The target is 3-dehydroquinate dehydratase, a bacterial enzyme of the shikimate pathway, which converts 3-dehydroquinate to 3-dehydroshikimate. The binder is a nanobody, and both chains are numbered sequentially from their first residue.

Target sequence: MRILVLHGPNLNLLGRREPELYGLVDLATIDAMLQRAGQRLGIAVDCVQSNHEGQLIDAIQSAIGRCDGIVINPGGLSHSSVSLRDALAAGPPALEVHLSNIHAREPFRQRSLTAGACLGGVYGLGAAGYVLALEGLVARLRDAGKA

Starting binder sequence: QVQLVESGGGLVQAGDSLRLSCAASGRSPGDLGQGWFRQALGKEREFVAVIDLLVSYPYYTDSVKGRFTISRDNAKNTVYLQMNSLKPEDTAVYYCARLRQRVIGGGTYFRASDYWGQGTQVTVSS

Structure prediction before any mutation:
């Protein structure tokens, strides 16, 4: 089983240090958490970050027939990109992740155009949300393989 | 409410190992981390390590990376701090604490909550 993890725009900037906040999580740490989870689950995990909508679309297209599923944090593209939505609808089964609760943010972030192309999503659980989405997707795909 | 009880402190020699335990009882919904702080005499309390209670992922302050290991036994609701290659500079009162997860902007962080253990003394002699 192979799962592609996609990180959308600006997620390469994670990890800013703040006073009295601990457990800083940058993108390298998220990828390490996902690789550790992949080893425990007995699966291959590929992680890709891009600030470019077209590169994310190309990665989704290249995953058709190659990967069994996708975990994607679309960043701000969740709220604006019909093209990314259409790529996800054509690609392998996907779960959407946001680090924050997008429904507690600006009104323009409270609608996800990409969510409707996914099996579901995880919001507001920070970096752990990636691991929980990976676990949930793998469990869902394994149960479907048994049916 | 949650109660946190530390154990395992003591007097050891430089280079020795020591294992601290922090047993949790009760509830603190929303506190998704548990970890350790330490305070040396005459100094401010400092962060040592935290474990993410959802996915059991550890984080460390730089001065203890590679020497200390935080882990969790879910069945016993207990978090451990294995301290190897101890130095006199590690001498402090070690406090267990619950930590609240914060998601700020694009980052994920922990901040200490109001729930603390009583502290356990660790003394490392040269």

The site on the target combines a long loop, from Asn10 to Asp26, with the helix that follows it, from Leu27 to Arg36. Beside these lie Leu99 and Ser100, and the segment from Gly124 to Leu132. The surface is largely nonpolar, with charge at Arg16, Glu18 and Arg36. In the starting design, the binder's CDR2 lies against the two helical parts, while its CDR3 covers the loop. Framework residues Phe37 and Phe47 pack on the target's Tyr22. All structures and effects described here come from computation, not measurement, and real binding may differ. Each variant is compared with the template, the best design so far, which is at first the starting design.

The first variant carries two edits, Y57L in CDR2 and Q101W in CDR3. In the template, Tyr57 packs on the target's Thr29, Met33 and Arg36, and the side chain of Gln101 hydrogen-bonds to the backbone of Leu125. Relative to the template, the pair is predicted to make the binder a much poorer binder of the target. Neither new side chain is placed with confidence, so the contacts cannot divide the loss between them. The template is unchanged.

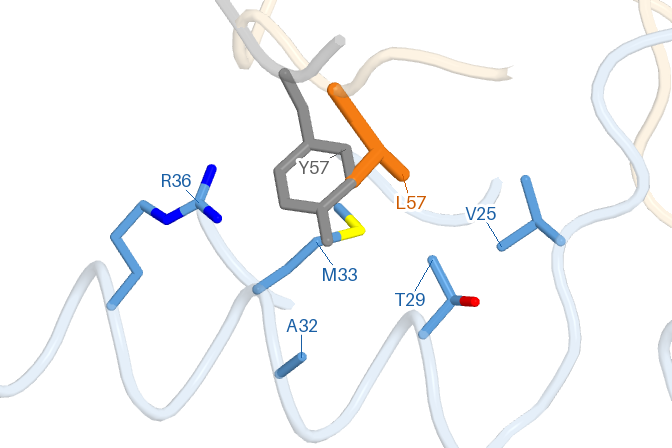
Y57L, with the old side chain in gray, the new one in orange and target residues Thr29, Met33 and Arg36 among those in blue. The close-ups each come from a single predicted structure, whose polar contacts are dashed; the text follows the consensus of the predictions, so the two can differ.

The next variant combines G106D and F110L, both in CDR3. Gly106 lies at the edge of contact with the target's Leu14 and Leu99, and Phe110 shares a backbone-to-backbone hydrogen bond with Tyr22. As a result of the two edits, predicted affinity toward the target is lost. The model gives no reliable position for either residue. A charged Asp near two leucines is a plausible cost, but the share of each edit is unknown. The template stands.

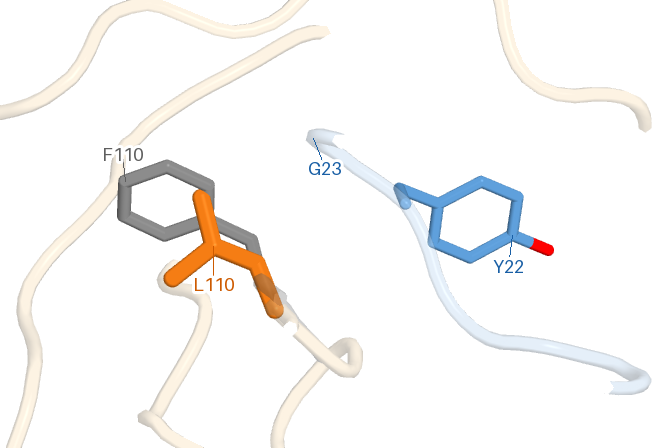
F110L, near Tyr22 and Gly23 of the target.

Y57F is now tested alone. It removes only the hydroxyl of Tyr57, which packs on Thr29, Met33 and Arg36. The edit is expected to leave affinity for the target about intact. Phe57 keeps all three contacts and adds Ala32, which suggests that the aromatic ring matters here more than the hydroxyl. The edit is not carried forward.

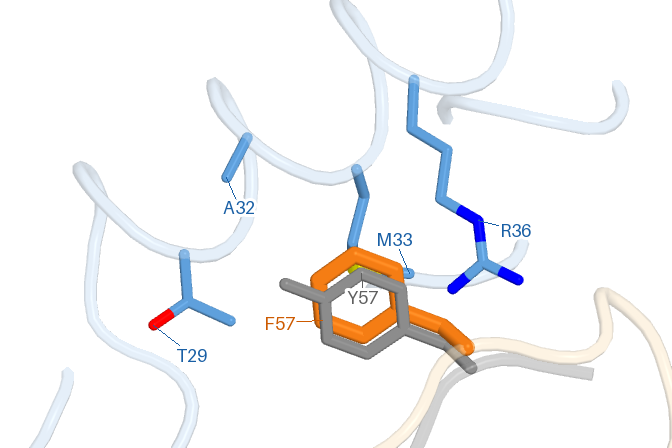
Y57F, near Thr29, Ala32, Met33 and Arg36 of the target.

Y109V turns to the centre of CDR3. The side chain of Tyr109 hydrogen-bonds to the backbone of Arg16, and it packs on Arg16, Leu21 and Leu24. For the Y109V variant, the predicted strength of binding shrinks. Val109 has no dependable placement; it is smaller than Tyr and has no hydroxyl, so it probably cannot replace these contacts. The template remains as it was.

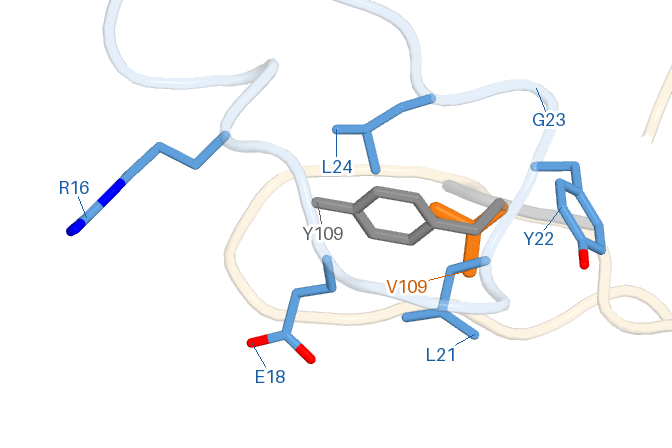
Y109V, near Arg16, Leu21 and Leu24 of the target.

G107Y places a large aromatic side chain in CDR3 where the template has none. Gly107 only grazes the target's Leu14. Relative to the template, G107Y is predicted to make the binder a far poorer binder of the target. The pose of Tyr107 is uncertain, and the likely reason is size, since the residue it replaces already sits close to the target. The edit is dropped.

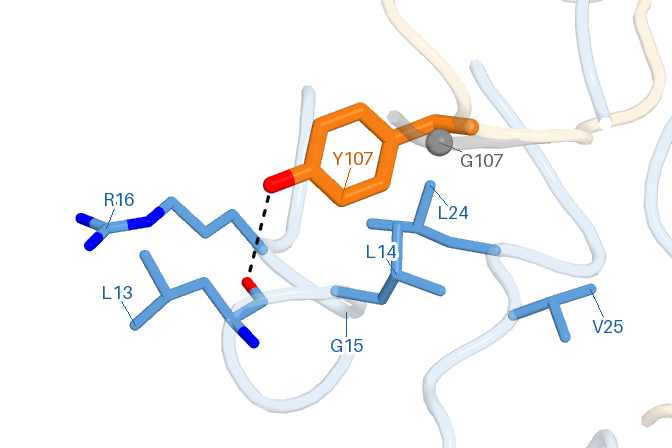
G107Y, near Leu13, Leu14 and Gly15 of the target.

Y109F returns to Tyr109, with its side-chain hydrogen bond to the backbone of Arg16 and its packing on Arg16, Leu21 and Leu24. This edit keeps the ring and removes the hydroxyl. As a result of Y109F, predicted affinity toward the target is lost, and by a wide margin. No trustworthy contacts emerge for Phe109. Because the ring is retained, the missing hydroxyl is the probable cause in this template, which is kept.

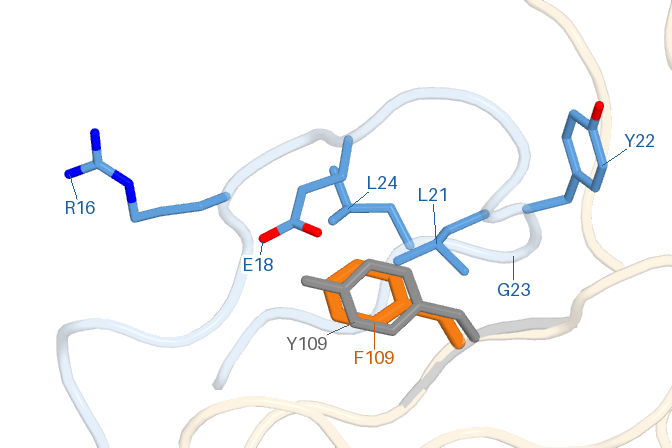
Y109F, near Arg16, Leu21 and Leu24 of the target.

Y109I is paired with A112L, also in CDR3. Tyr109 makes the contacts just described, and Ala112 sits at the margin of Tyr22. The pair is expected to lower affinity for the target greatly. The model is unsure of both new side chains. Ile109, like Val109 and Phe109, lacks the hydroxyl, but the added bulk of Leu112 may also contribute. The template does not change.

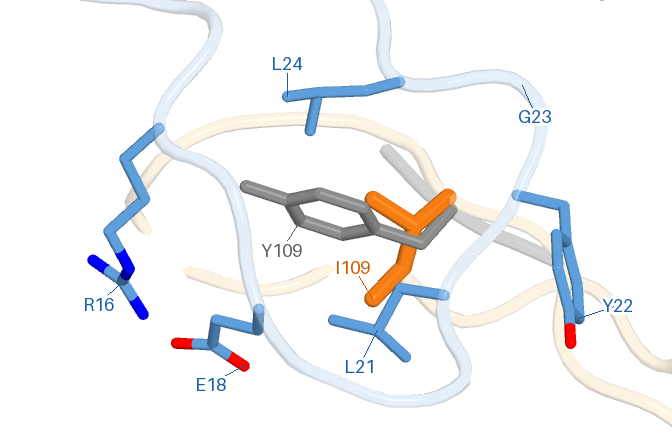
Y109I, near Arg16, Leu21 and Leu24 of the target.

Y57I puts a branched aliphatic side chain in place of Tyr57, which packs on Thr29, Met33 and Arg36. For the Y57I variant, the predicted strength of binding shrinks. Ile57 is not confidently placed. Phe57 holds its contacts and Ile57 does not, so the flat aromatic ring appears to be what this patch favors. The edit is not kept.

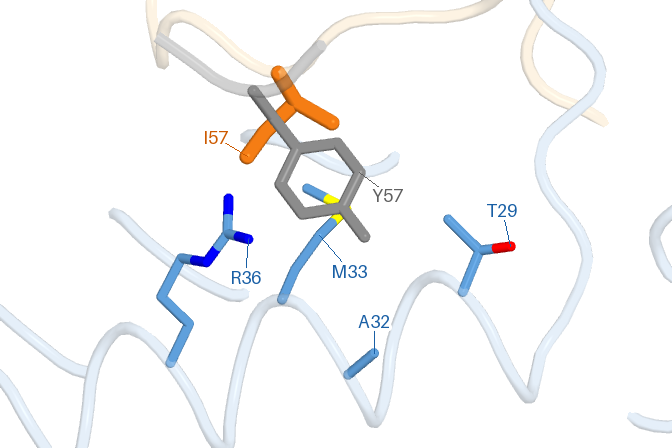
Y57I, near Thr29, Ala32, Met33 and Arg36 of the target.

L99H alters the start of CDR3, where Leu99 has only marginal contact with the target's Tyr22. Relative to the template, L99H is predicted to make the binder a much poorer binder of the target. No sure pose is found for His99. So slight a contact does not explain so large a loss, and the cause stays open. The template is retained.

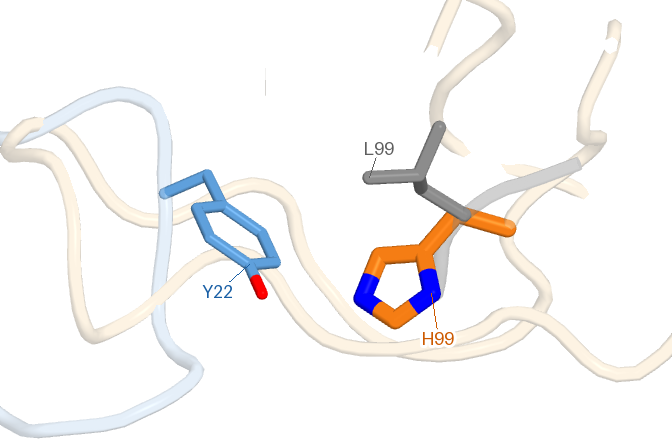
L99H, with the variant laid onto the earlier design's pose, near Tyr22 of the target.

Q101D replaces Gln101, whose side chain hydrogen-bonds to the backbone of Leu125, with a shorter, negatively charged residue. As a result of Q101D, predicted affinity toward the target is lost. The position of Asp101 is unclear. Its charge has no evident partner beside Leu125, which may be the reason. The template persists.

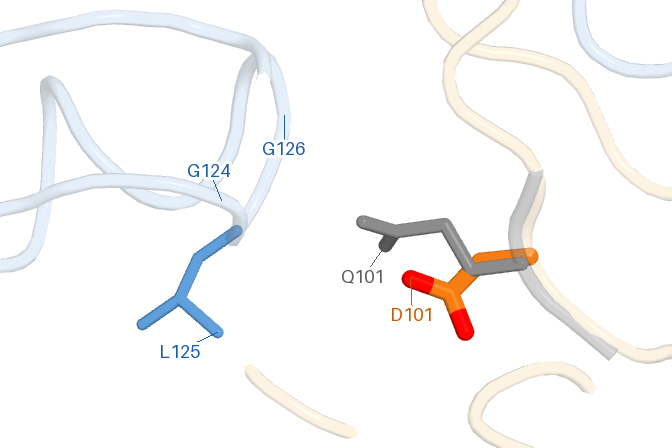
Q101D, near Gly124, Leu125 and Gly126 of the target.

Y57R sets a long, positively charged side chain where Tyr57 packs on Thr29, Met33 and Arg36. The edit is expected to lower affinity for the target. Arg57 finds no well-defined place. Its charge probably repels the target's Arg36, and the aromatic ring is gone as well. The edit is discarded.

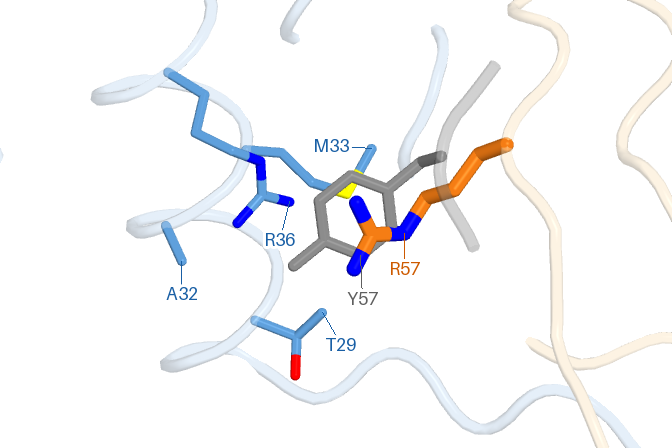
Y57R, near Thr29, Ala32, Met33 and Arg36 of the target.

L54P in CDR2 is joined to T108N in CDR3. Leu54 packs on Ala128. Thr108 packs on Val25 and Gly126, and its side chain hydrogen-bonds to the backbone of Ala127. For the double variant, the predicted strength of binding shrinks. Neither new residue is modelled with confidence, and the two effects cannot be separated. The template is unaltered.

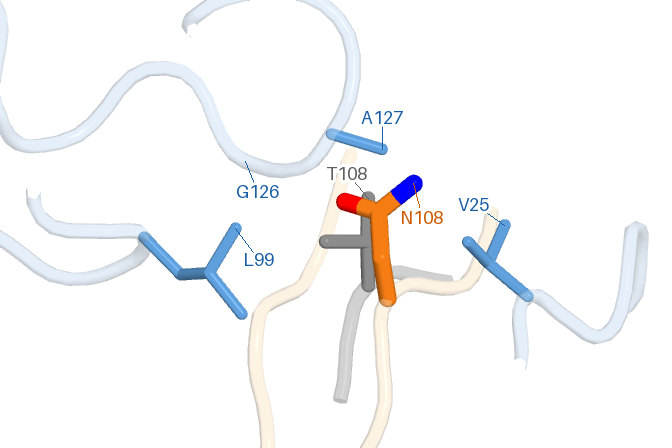
T108N, near Val25, Gly126 and Ala127 of the target.

S56D in CDR2 comes with Q101I in CDR3. Ser56 hydrogen-bonds through its backbone to Arg36, and the side chain of Gln101 bonds to the backbone of Leu125. Relative to the template, the pair is predicted to make the binder a better binder of the target. Asp56 keeps the backbone bond, Ile101 packs on Leu125, and the binder's Arg102 newly packs on Leu21. Nonpolar contact with Leu125 may favor Ile101, though the credit cannot be assigned. Both edits are carried forward into a new template.

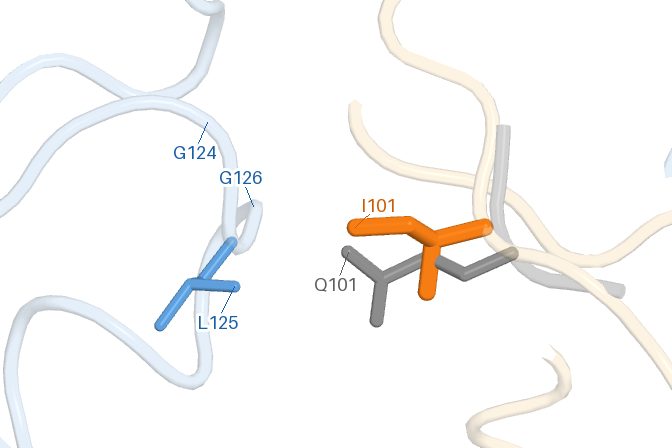
Q101I, near Gly124, Leu125 and Gly126 of the target.

Q34E lies in CDR1, where Gln34 has no steady contact with the target. As a result of Q34E, predicted affinity toward the target is gained, and the gain is large. Glu34 does not touch the target either. Elsewhere, Arg102 forms a salt bridge with Glu18, and Ile104 packs on Gly15 and Glu18, while Tyr109 loses its hydrogen bond to Arg16 and its packing on Glu18. The new salt bridge may account for part of the gain, but the contacts do not show how residue 34 brings it about. Q34E joins the template.

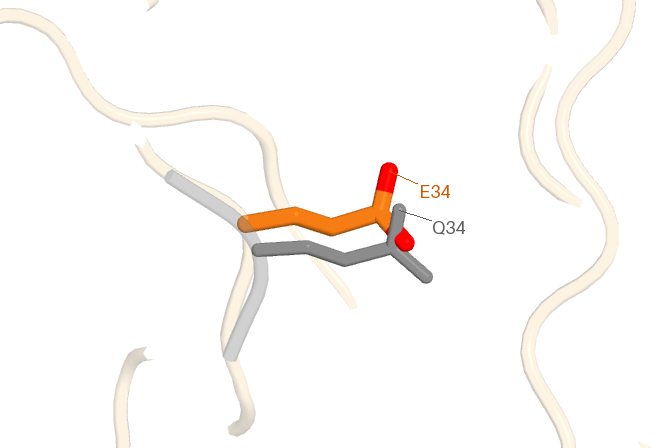
Q34E, with no target residue close enough to be drawn.

Y57F returns, now with Y59N, also in CDR2. In this template Tyr57 packs on Met33 and Arg36, and Tyr59 on Gly23 and Val25. The pair is expected to raise affinity for the target. Phe57 packs on Thr29, Met33 and Arg36; Asn59 packs on Gly23, and its side chain hydrogen-bonds to that residue's backbone. Packing of Thr108 on Val25 and of Tyr109 on Arg17 is lost. The new polar contact at Gly23 may help, but Y59N is not tested alone. Both edits enter the template.

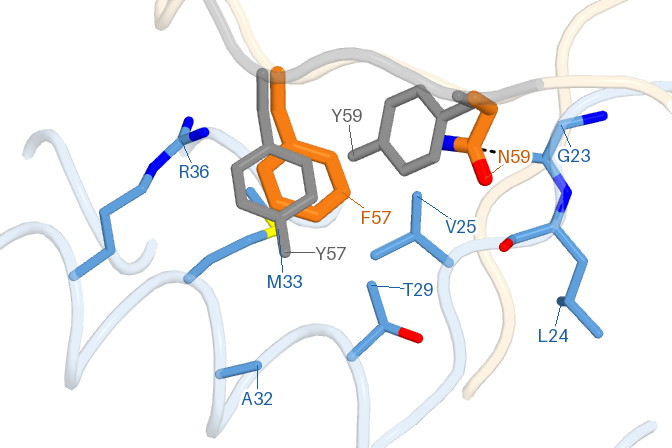
Y57F and Y59N, near Gly23, Val25, Thr29, Met33 and Arg36 of the target.

I104D and Y109F are both in CDR3. Ile104 packs on Gly15 and Glu18, and Tyr109 on Leu21 and Leu24. For this variant, the predicted strength of binding shrinks greatly. Asp104 packs on Gly15 and hydrogen-bonds to the backbones of Gly15 and Arg16, but loses Glu18. Phe109 keeps both leucines and adds Arg17, while Arg111 no longer packs on Leu21. Asp104 may suffer from the like charge of Glu18, though the edits are not separable. The template holds.

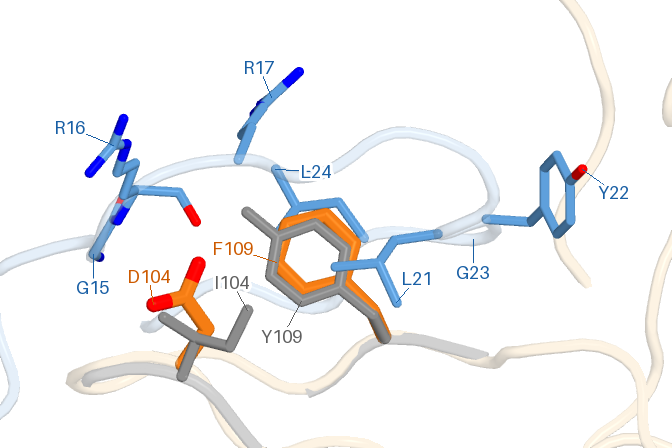
I104D and Y109F, near Gly15, Arg16, Arg17, Leu21 and Leu24 of the target.

R102G and G107V also fall in CDR3. Arg102 forms a salt bridge with Glu18 and packs on Leu21; Gly107 skirts Leu14, Leu24 and Val25. Relative to the template, the pair is predicted to make the binder a far poorer binder of the target. Neither residue has a firm pose. Gly102 cannot form the salt bridge, a likely part of the loss, but Val107 may add to it. Neither edit is adopted.

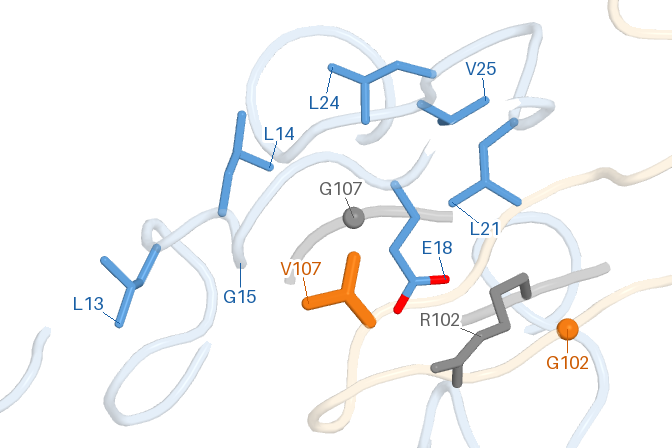
R102G and G107V, with the variant laid onto the earlier design's pose, near Leu14, Glu18, Leu21, Leu24 and Val25 of the target.

I104V and R111K are two conservative edits in CDR3. Ile104 packs on Gly15 and Glu18; Arg111 forms a salt bridge with Glu18 and packs on Leu21. As a result of the pair, predicted affinity toward the target is neither clearly gained nor lost. Val104 keeps Gly15 only, and Lys111 keeps Leu21 but not the salt bridge. The similar size and character of the new side chains may explain why so little changes. The template stays.

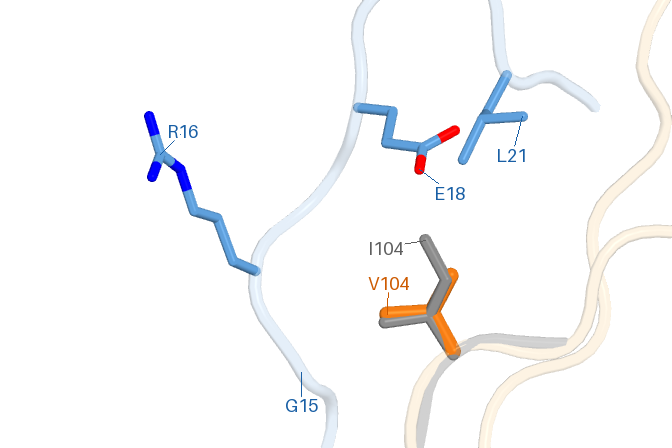
I104V, near Gly15, Arg16, Glu18 and Leu21 of the target.

The best design overall is therefore the one that carries S56D, Q101I, Q34E, Y57F and Y59N, and its predicted gain over the starting design is large.

Final binder sequence: QVQLVESGGGLVQAGDSLRLSCAASGRSPGDLGEGWFRQALGKEREFVAVIDLLVDFPNYTDSVKGRFTISRDNAKNTVYLQMNSLKPEDTAVYYCARLRIRVIGGGTYFRASDYWGQGTQVTVSS

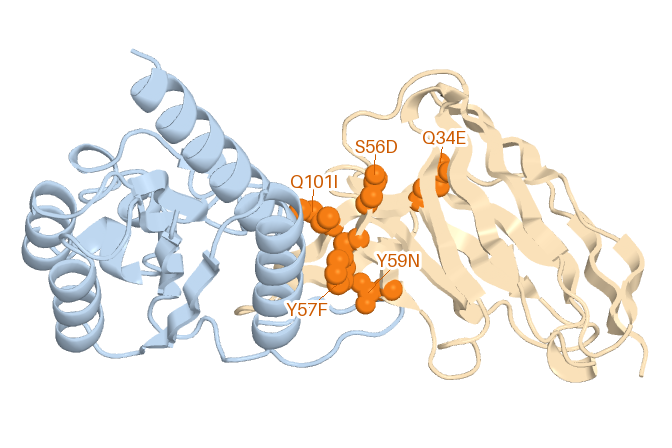
The whole final complex, with the target in pale blue, the binder in pale orange and the side chains that differ from the start as orange spheres.

The predictions favor a binder that meets this target with a few distinct kinds of side chain. Position 57 needs an aromatic ring against Thr29, Met33 and Arg36: Phe serves as well as Tyr, whereas Ile and Arg do not. Position 109 favors Tyr over Leu21 and Leu24. Every replacement there is predicted to weaken binding, although two of the four come with other edits, and the hydrogen bond to Arg16 is absent from the best design. Position 101 seems to suit a nonpolar side chain of moderate size against Leu125, and Asp is best avoided. Arg102 and Arg111 both answer the negative charge of Glu18, but Lys111 is tolerated beside Val104, and the loss of Arg102 is seen only together with G107V. Position 104 accepts Ile or, in that same pair, Val; Asp is doubtful. Gly107 is best left small, and Leu99 is best kept. Asn59 appears useful at Gly23, though it is tested only with Phe57. Glu34 is favored without touching the target, a reminder that a residue outside the interface can also matter.